Scientist: A glutamine stands out among the leucines, valines and methionines of this site on U27_04817, a nucleoid-associated protein from Candidatus Moduliflexota.

The target sequence is MLKGLGGLGNLANMGNLMKQVQEVQAKLADIEEELAHQVVKGTAGGEMVTVEANGKQEILTVTIDPELLTPEELDMLQDMIVAATNQALEASRDLRVQRMSQLTGGLKIPGLI

The starting binder, 64 residues long, is MSEEEFQRKVRRLVEIVRRGKTAEEMAEKGLEVIEEAADDPEAAEKLNNVLGIAMAKKLFAMNN

Co-folded model of the target and the binder:
Amino acid sequence: MLKGLGGLGNLANMGNLMKQVQEVQAKLADIEEELAHQVVKGTAGGEMVTVEANGKQEILTVTIDPELLTPEELDMLQDMIVAATNQALEASRDLRVQRMSQLTGGLKIPGLI
Amino acid sequence: MSEEEFQRKVRRLVEIVRRGKTAEEMAEKGLEVIEEAADDPEAAEKLNNVLGIAMAKKLFAMNN
Repeated sequence: MLKGLGGLGNLANMGNLMKQVQEVQAKLADIEEELAHQVVKGTAGGEMVTVEANGKQEILTVTIDPELLTPEELDMLQDMIVAATNQALEASRDLRVQRMSQLTGGLKIPGLI
Repeated sequence: MSEEEFQRKVRRLVEIVRRGKTAEEMAEKGLEVIEEAADDPEAAEKLNNVLGIAMAKKLFAMNN
């Protein structure tokens, strides 16, 4: 269907699209590098447990108030770690979504962003 | 074009990229969908951006 491409020619349209794809890939690489170095945190128990993650959903540190390090507090400690970790991962995801939205100009692309 | 029609074409482009095995296949099939919107240049431009971003993200993921 070479004639159906509005006078631009199939090879010119393909070339322009592939150039755009390469430029977006470079921007994606930059975004990934930035996200790797951005830190978010989640907390539980008023910061008795703090979890830090980067923008790529990698856990960096876990900080625990020593008063939680007793057998009597084990169940609470585990619950707080789960809560703080989930909060950190949510913040990481939100950061990535916001950075990707800047790339798409706010366009919502189902299933890919 | 209507918002419903636009969203259907977006979903078709996303599916073309998801199923595509090569960038050439994605581009060829995706450009056919965009040509269907030739009478609405603003919609066609947005669809072209959708295709380019979707392809870039898929091809970036394949390299990582």

How do they meet?

Colleague: All structures and outcomes here are computed predictions, not laboratory measurements. That glutamine, the target's Gln20, hydrogen bonds to the binder's Asn48. The binder's third helix lies along the target's Leu17, Val21, Val24 and Leu28 and reaches a loop containing Ile109 and Leu112, while its second helix covers the target's Met14. Every mutation is in the binder, and each mutant is compared with the parent, the best design so far.

Scientist: Should I expect Ile53 to Glu with Phe60 to Met to boost binding?

Colleague: No, expect a steep decline, with no reliable pose. In the parent's third helix, Ile53 rests against the target's Thr104 and Ile109, and Phe60 against its Leu28, Ala29 and Glu32. Burying a charge beside Ile109 is probably costly, though losing the ring could matter too.

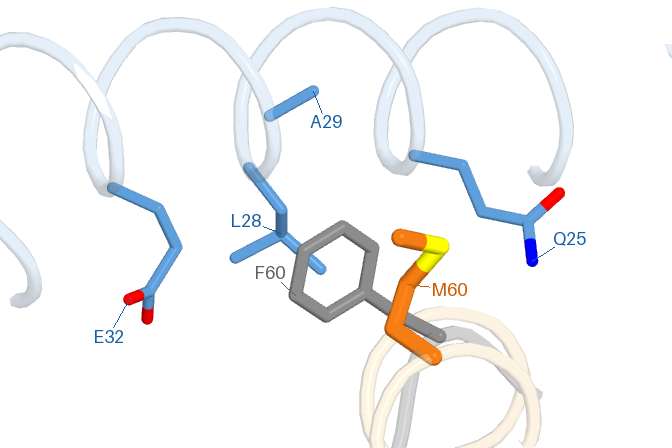
Phe60 to Met, overlaid on the parent's pose near target Leu28, Ala29 and Glu32, with the old side chain gray, the new orange and target residues blue. Throughout, dashed lines are the polar contacts of just the one model drawn; the text counts only contacts that most of the models share.

Scientist: Is the binder worse after Val14 to Ile and Leu59 to Gln?

Colleague: No, it is predicted to bind about the same. In the first helix, Val14 only grazes the target's Ile109 and Pro110, whereas Ile14 settles against Ile109. Gln59 likewise firms up a faint contact with the target's Gln25. These edge contacts seem to add little.

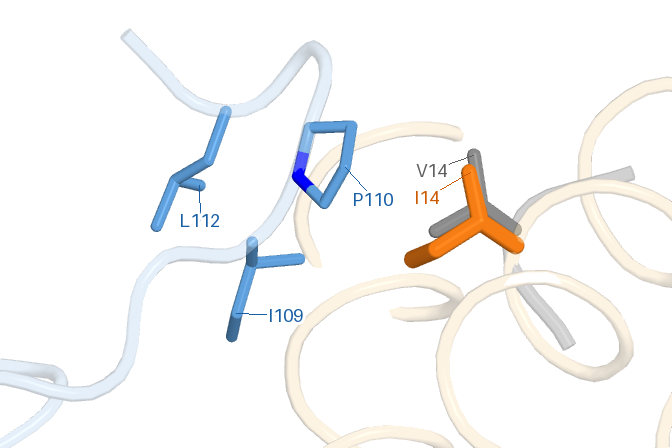
Val14 to Ile beside target Ile109, Pro110 and Leu112.

Scientist: Does Val14 to Tyr with Ala27 to Phe raise, lower or preserve binding?

Colleague: It lowers predicted binding sharply, leaving no trustworthy pose. The parent's Ala27, in the second helix, sits directly against the target's Met14. A ring may not fit there, although the bulky Tyr14 could also be responsible.

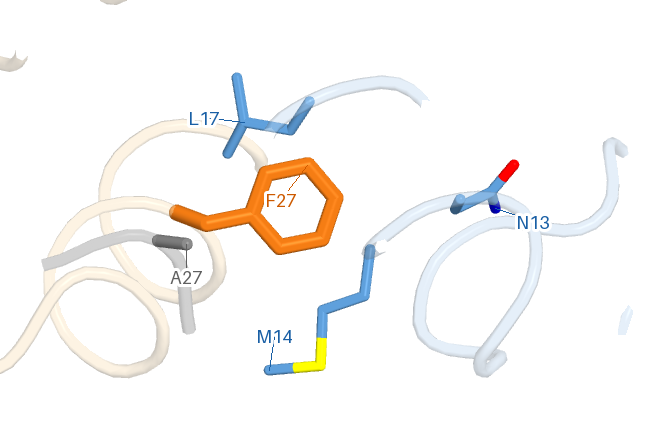
Ala27 to Phe near target Asn13, Met14 and Leu17.

Scientist: Do Ala27 to Pro and Glu28 to Asp weaken or strengthen the grip?

Colleague: They weaken it greatly in the prediction, and the placement is again uncertain. Both original residues touch the target's Met14. Proline lacks the backbone hydrogen a helix needs, and aspartate suits helices less than glutamate, so the second helix may suffer.

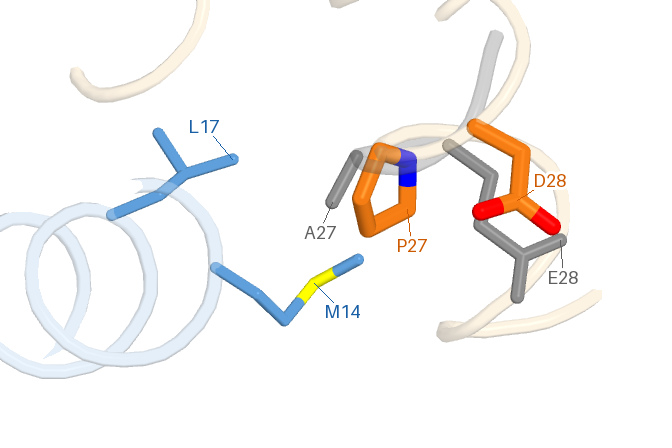
Ala27 to Pro and Glu28 to Asp beside target Met14 and Leu17.

Scientist: Take Leu51 to Ile with Phe60 to Tyr. Does binding drop?

Colleague: No, it holds steady in the model. Ile51 keeps leucine's contact with the target's Leu17, and Tyr60 keeps those with its Leu28, Ala29 and Glu32. The binder's Phe6 also picks up the target's Leu107. Similar side chains apparently do the same jobs.

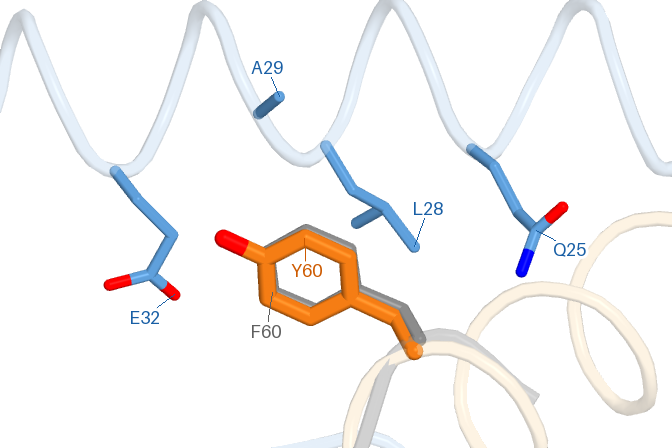
Phe60 to Tyr among target Gln25, Leu28, Ala29 and Glu32.

Scientist: Should Glu35 to Ile with Leu51 to Met improve binding?

Colleague: No, expect a large decline and no dependable pose. In the parent, Glu35 in the second helix leans on the target's Leu5, and Leu51 on its Leu17. Both replacements are hydrophobic, like those partners, so the contacts don't explain the loss.

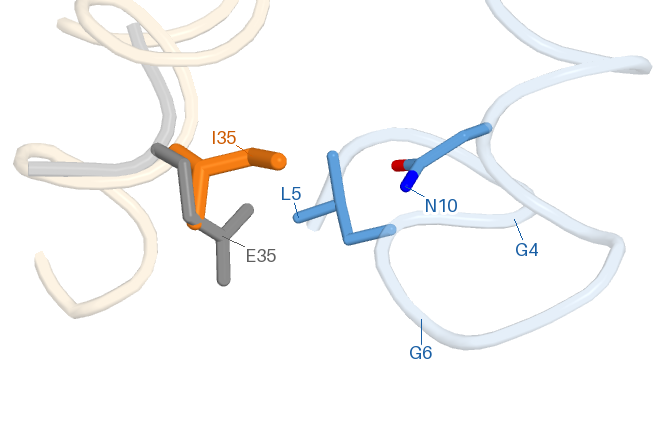
Glu35 to Ile near target Gly4, Leu5, Gly6 and Asn10.

Scientist: Do Asn49 to Trp and Gly52 to Ala make a worse binder?

Colleague: No, it is predicted to bind better and becomes the parent. Both third-helix positions previously just brushed the target. Now Trp49 lies across the target's Gln20 and Val24, and Ala52 meets Gln20, although the binder's Ala23 loses the target's Met18. The broad ring plausibly buries more surface, while alanine fills a small gap and favors the helix. Either could drive the gain.

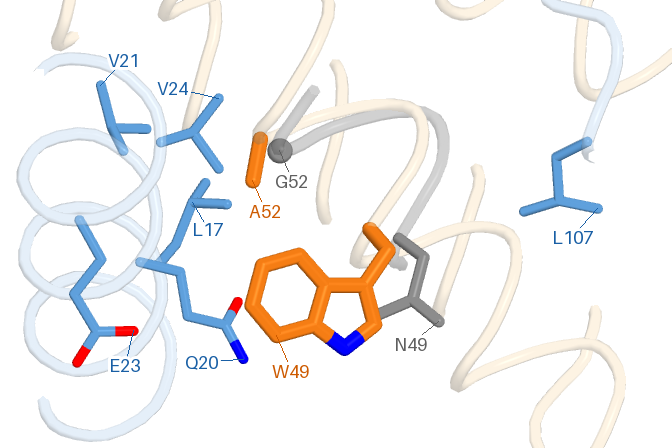
Gly52 to Ala and Asn49 to Trp around target Leu17, Gln20, Val21 and Val24.

Scientist: Do Lys46 to Trp and Lys57 to Met raise, lower or preserve binding?

Colleague: They preserve predicted binding, and the parent stays. Trp46 leans more fully on the target's Leu107. Met57 gives up lysine's hydrogen bond to the target's Leu112 backbone but touches its Leu28, Leu112 and Ile113, while the binder's Ile53 loses Leu112. Gains and losses may cancel.

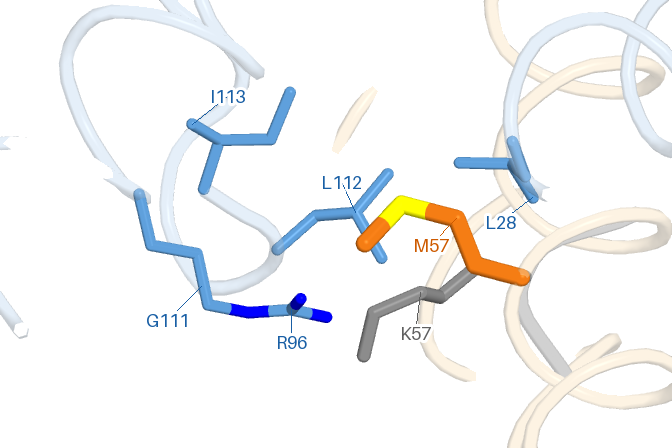
Lys57 to Met among target Leu28, Arg96, Leu112 and Ile113.

Scientist: Is the grip weaker or stronger with Glu35 to Asn and Ala56 to Tyr?

Colleague: Weaker, by prediction. Ala56, in the third helix, nestles against the target's Val21, Val24 and Gln25, whereas Tyr56 leaves Val21 and reaches Leu28. The binder shifts, and its Ile53 loses the target's Thr104 and Ile109. Asn35 makes only glancing contacts, so I suspect the ring pushes the helices out of register.

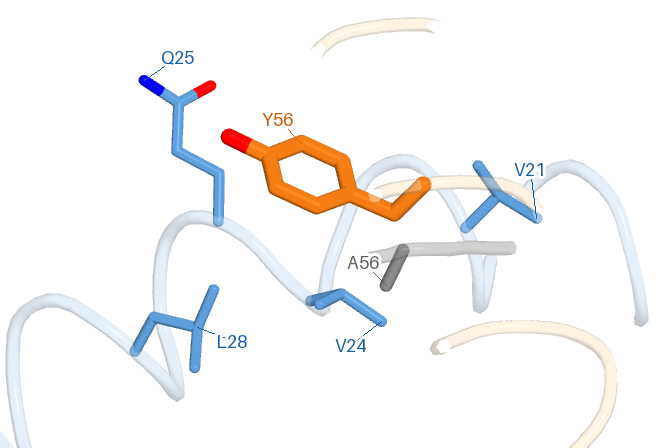
Ala56 to Tyr facing target Val21, Val24, Gln25 and Leu28.

Scientist: Does binding drop with Val14 to Gln and Ala56 to Val?

Colleague: Yes, the computed binding drops. Gln14 gains a hydrogen bond to the target's Pro110 backbone, and Val56 keeps alanine's partners. But the binder moves, its Leu31, Trp49 and Ile53 losing the target's Met14, Gln20 and Thr104 respectively. Even valine may be too large here, though Gln14 could contribute.

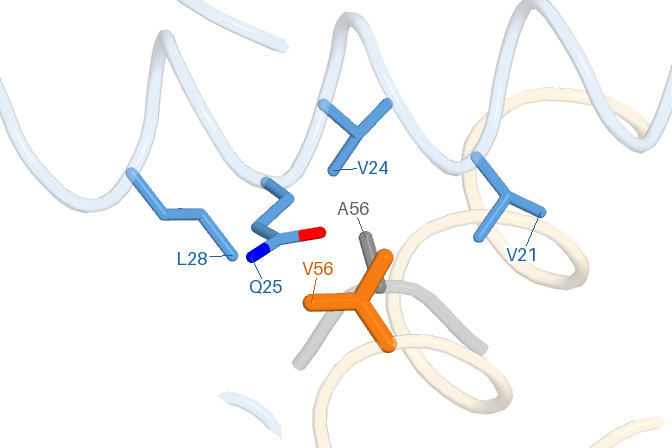
Ala56 to Val facing target Val21, Val24, Gln25 and Leu28.

Scientist: Should I expect a boost from Asn48 to Gln with Ala54 to Leu?

Colleague: Yes, a boost is likely, and this mutant becomes the parent. The longer Gln48 keeps the hydrogen bond to the target's Gln20 and also reaches its Leu17. Unlike alanine, Leu54 reaches the target's Ile109, which the binder's Ile53 releases. The binder's Trp49 also gains a hydrogen bond to the target's Leu103 backbone, and Phe6 meets its Leu107. Extra reach toward hydrophobic neighbors probably helps, but neither mutation is isolated.

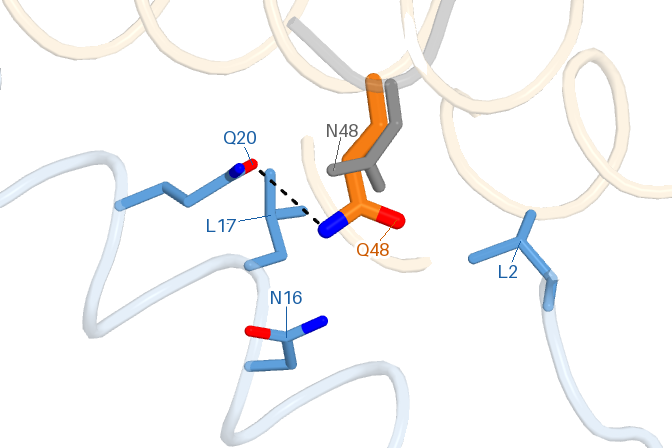
Asn48 to Gln near target Asn16, Leu17 and Gln20.

Scientist: Is the binder worse after Gln7 to Ile and Ile53 to Trp?

Colleague: Yes, it is predicted to bind worse. Ile7, in the first helix, loses a faint contact with the target's Lys108. Trp53 keeps the target's Val24, Leu103, Thr104 and Leu112 and adds Ile109, yet the Trp49 hydrogen bond and the Phe6 contact disappear. An oversized ring may disturb its neighbors.

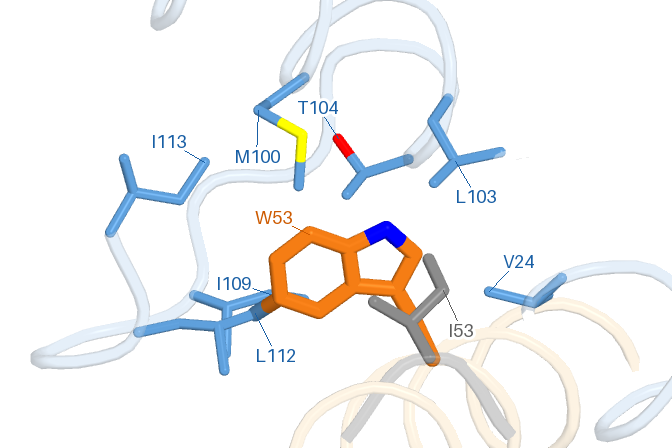
Ile53 to Trp among target Val24, Leu103, Thr104, Ile109 and Leu112.

Scientist: Do Ala52 to His and Lys57 to Leu raise, lower or preserve binding?

Colleague: They lower it in the prediction. His52 keeps the target's Gln20 but loses its Val21, and the binder's Gln48 no longer hydrogen bonds to Gln20. Leu57 trades the bond to the target's Leu112 backbone for contact with Leu28. Methionine made a similar trade in a mutant that held steady, so crowding by histidine seems likelier.

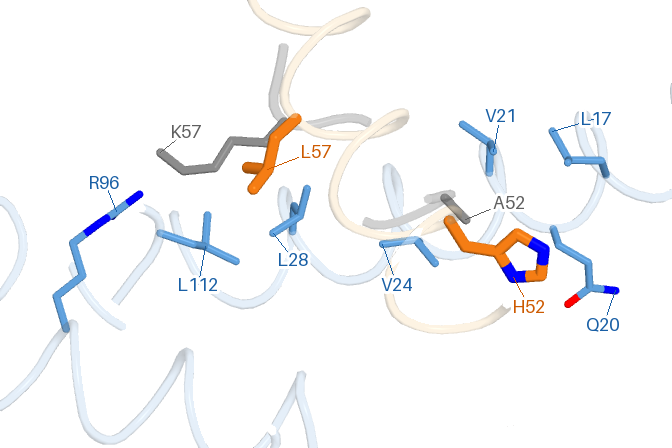
Ala52 to His and Lys57 to Leu with target Gln20, Val21, Leu28 and Leu112.

Scientist: Do Ala44 to Leu and Ala52 to Tyr loosen or tighten the grip?

Colleague: They are expected to loosen it. Position 44 makes no lasting target contact either way. Tyr52 adds the target's Leu17 to Gln20 and Val21, but the binder's Gln48 and Trp49 both lose their hydrogen bonds. That again suggests too little room for a ring.

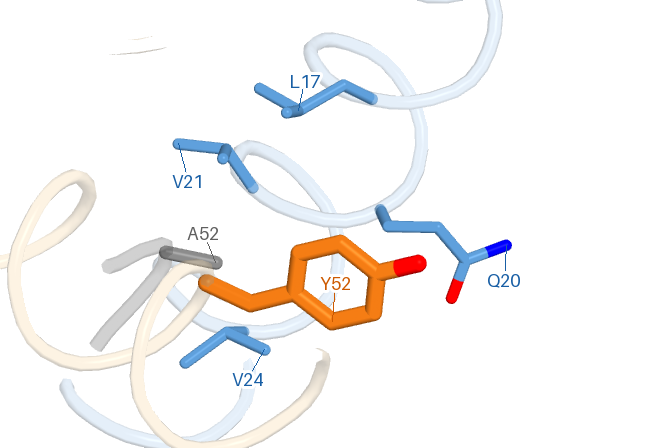
Ala52 to Tyr against target Leu17, Gln20, Val21 and Val24.

Scientist: With Arg11 to Trp and Ala38 to Gly, does binding fall?

Colleague: No, predicted binding holds steady. Trp11, in the first helix, rests on the target's Pro110, which arginine only skims, and loop position 38 stays clear of the target. Rings often pair well with proline, but this contact may be too peripheral to matter.

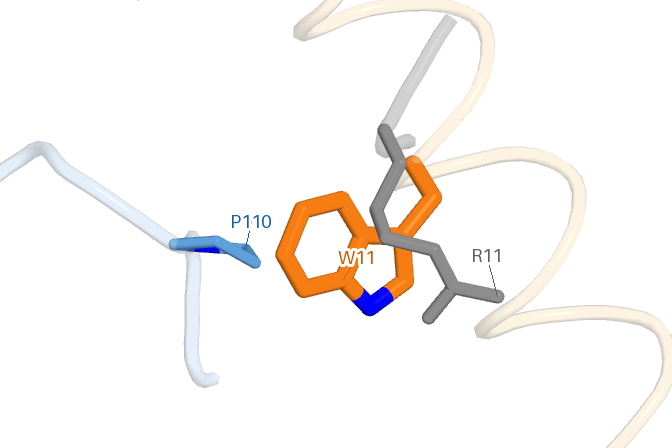
Arg11 to Trp beside target Pro110.

Scientist: Should Pro41 to Phe with Gln48 to Met boost binding?

Colleague: No, expect no real change. Phe41, early in the third helix, adds only a light touch on the target's Leu2. Met48 keeps the target's Leu17 but gives up the hydrogen bond to Gln20. That bond therefore looks dispensable, and its loss alone may not explain the position 52 mutants.

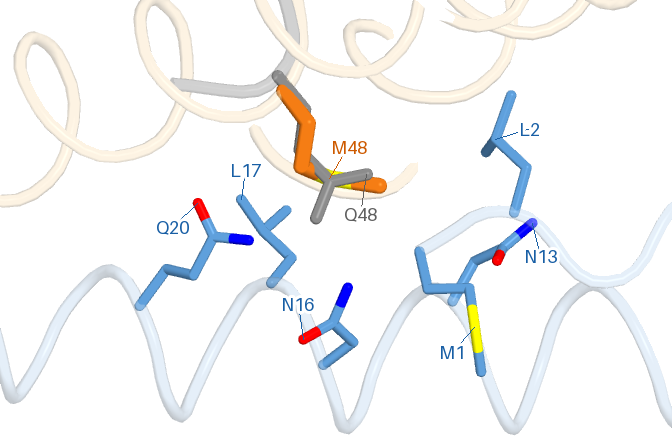
Gln48 to Met near target Leu2, Leu17 and Gln20.

Scientist: Do Ile53 to Leu and Ala56 to Val leave a worse binder?

Colleague: Yes, worse according to the model. Leu53 keeps the target's Val24 and Leu112 but loses its Leu103 and Thr104. Val56 adds the target's Leu28, while the binder's Trp49 loses its hydrogen bond. Isoleucine's shape may matter, though Val56 has now appeared in two poorer mutants.

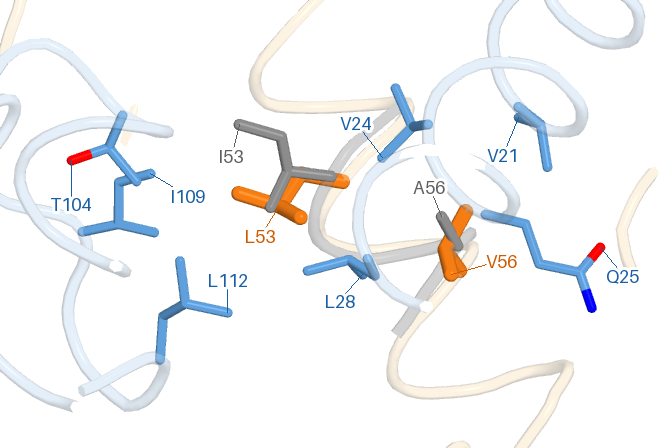
Ile53 to Leu and Ala56 to Val with target Val21, Val24, Leu28, Thr104 and Leu112.

Scientist: Do Glu35 to Asp and Ala52 to Pro raise, lower or preserve binding?

Colleague: They lower computed binding. Asp35 only brushes the target's Leu2 and Leu8, where glutamate has no stable contact. Pro52 adds the target's Leu17, but the binder's Gln48 loses its hydrogen bond and Trp49 loses the target's Val24. A proline in mid-helix probably distorts this central stretch.

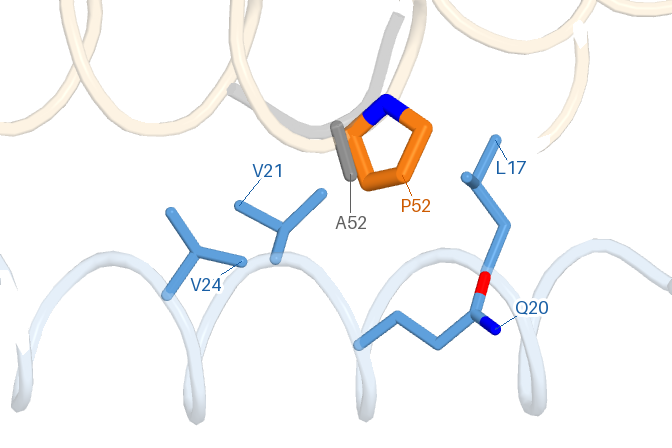
Ala52 to Pro beside target Leu17, Gln20, Val21 and Val24.

Scientist: Do Ala56 to Gly and Leu59 to Glu weaken or strengthen the grip?

Colleague: They are predicted to strengthen it, so both are kept. Gly56 only skims the target residues that alanine presses against, while Glu59 rests on the target's Gln25, which leucine grazes. The binder's Gln7 gains a hydrogen bond to the target's Lys108 backbone, and Ile53 regains its Ile109 while releasing Val24. Removing the methyl may let the helices settle together, consistent with the poorer Val56 and Tyr56 mutants, but Glu59 may share the credit.

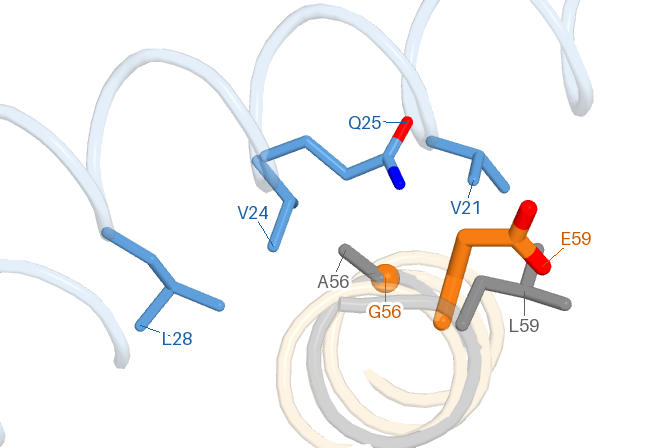
Ala56 to Gly and Leu59 to Glu along target Val21, Val24, Gln25 and Leu28.

Scientist: Which design is best overall?

Colleague: That last mutant, which carries Gln48, Trp49, Ala52, Leu54, Gly56 and Glu59. It is predicted to bind far better than the start, with a confidently modelled interface.

Its sequence is MSEEEFQRKVRRLVEIVRRGKTAEEMAEKGLEVIEEAADDPEAAEKLQWVLAILMGKKEFAMNN

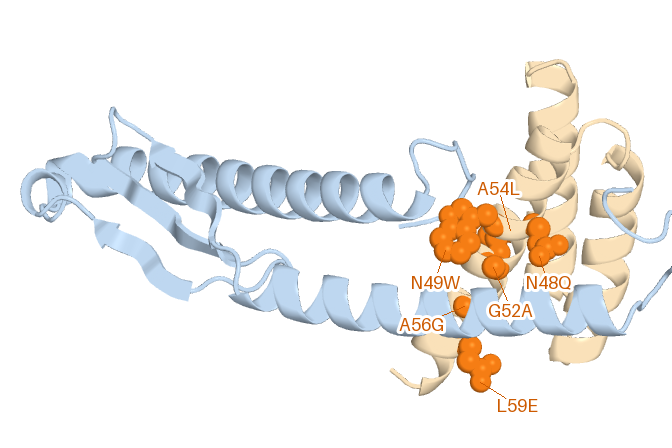
The final complex, with the target pale blue, the binder pale orange and side chains that differ from the start as orange spheres.

Scientist: So what does this target want from a binder?

Colleague: The predictions favor a third helix with small residues facing the target's helix and larger ones around them. That means alanine at 52 against the target's Gln20 and Val21, glycine at 56, and tryptophan at 49 across its Gln20, Glu23 and Val24. The binder's Val50, Ile53 and Leu54 give the target's Ile109 hydrophobic cover. Leucine or isoleucine suits position 51, phenylalanine or tyrosine suits 60, and glutamine or methionine suits 48. Glu59 meets the target's Gln25, and Ala27 stays small against its Met14.

They disfavor rings or proline at 27 and 52, anything larger than alanine at 56, and replacing Ile53. Mutants changing Glu35 also fare worse, for unclear reasons, and added contacts at the rim bring little. Because the mutations come in pairs, each preference remains an inference.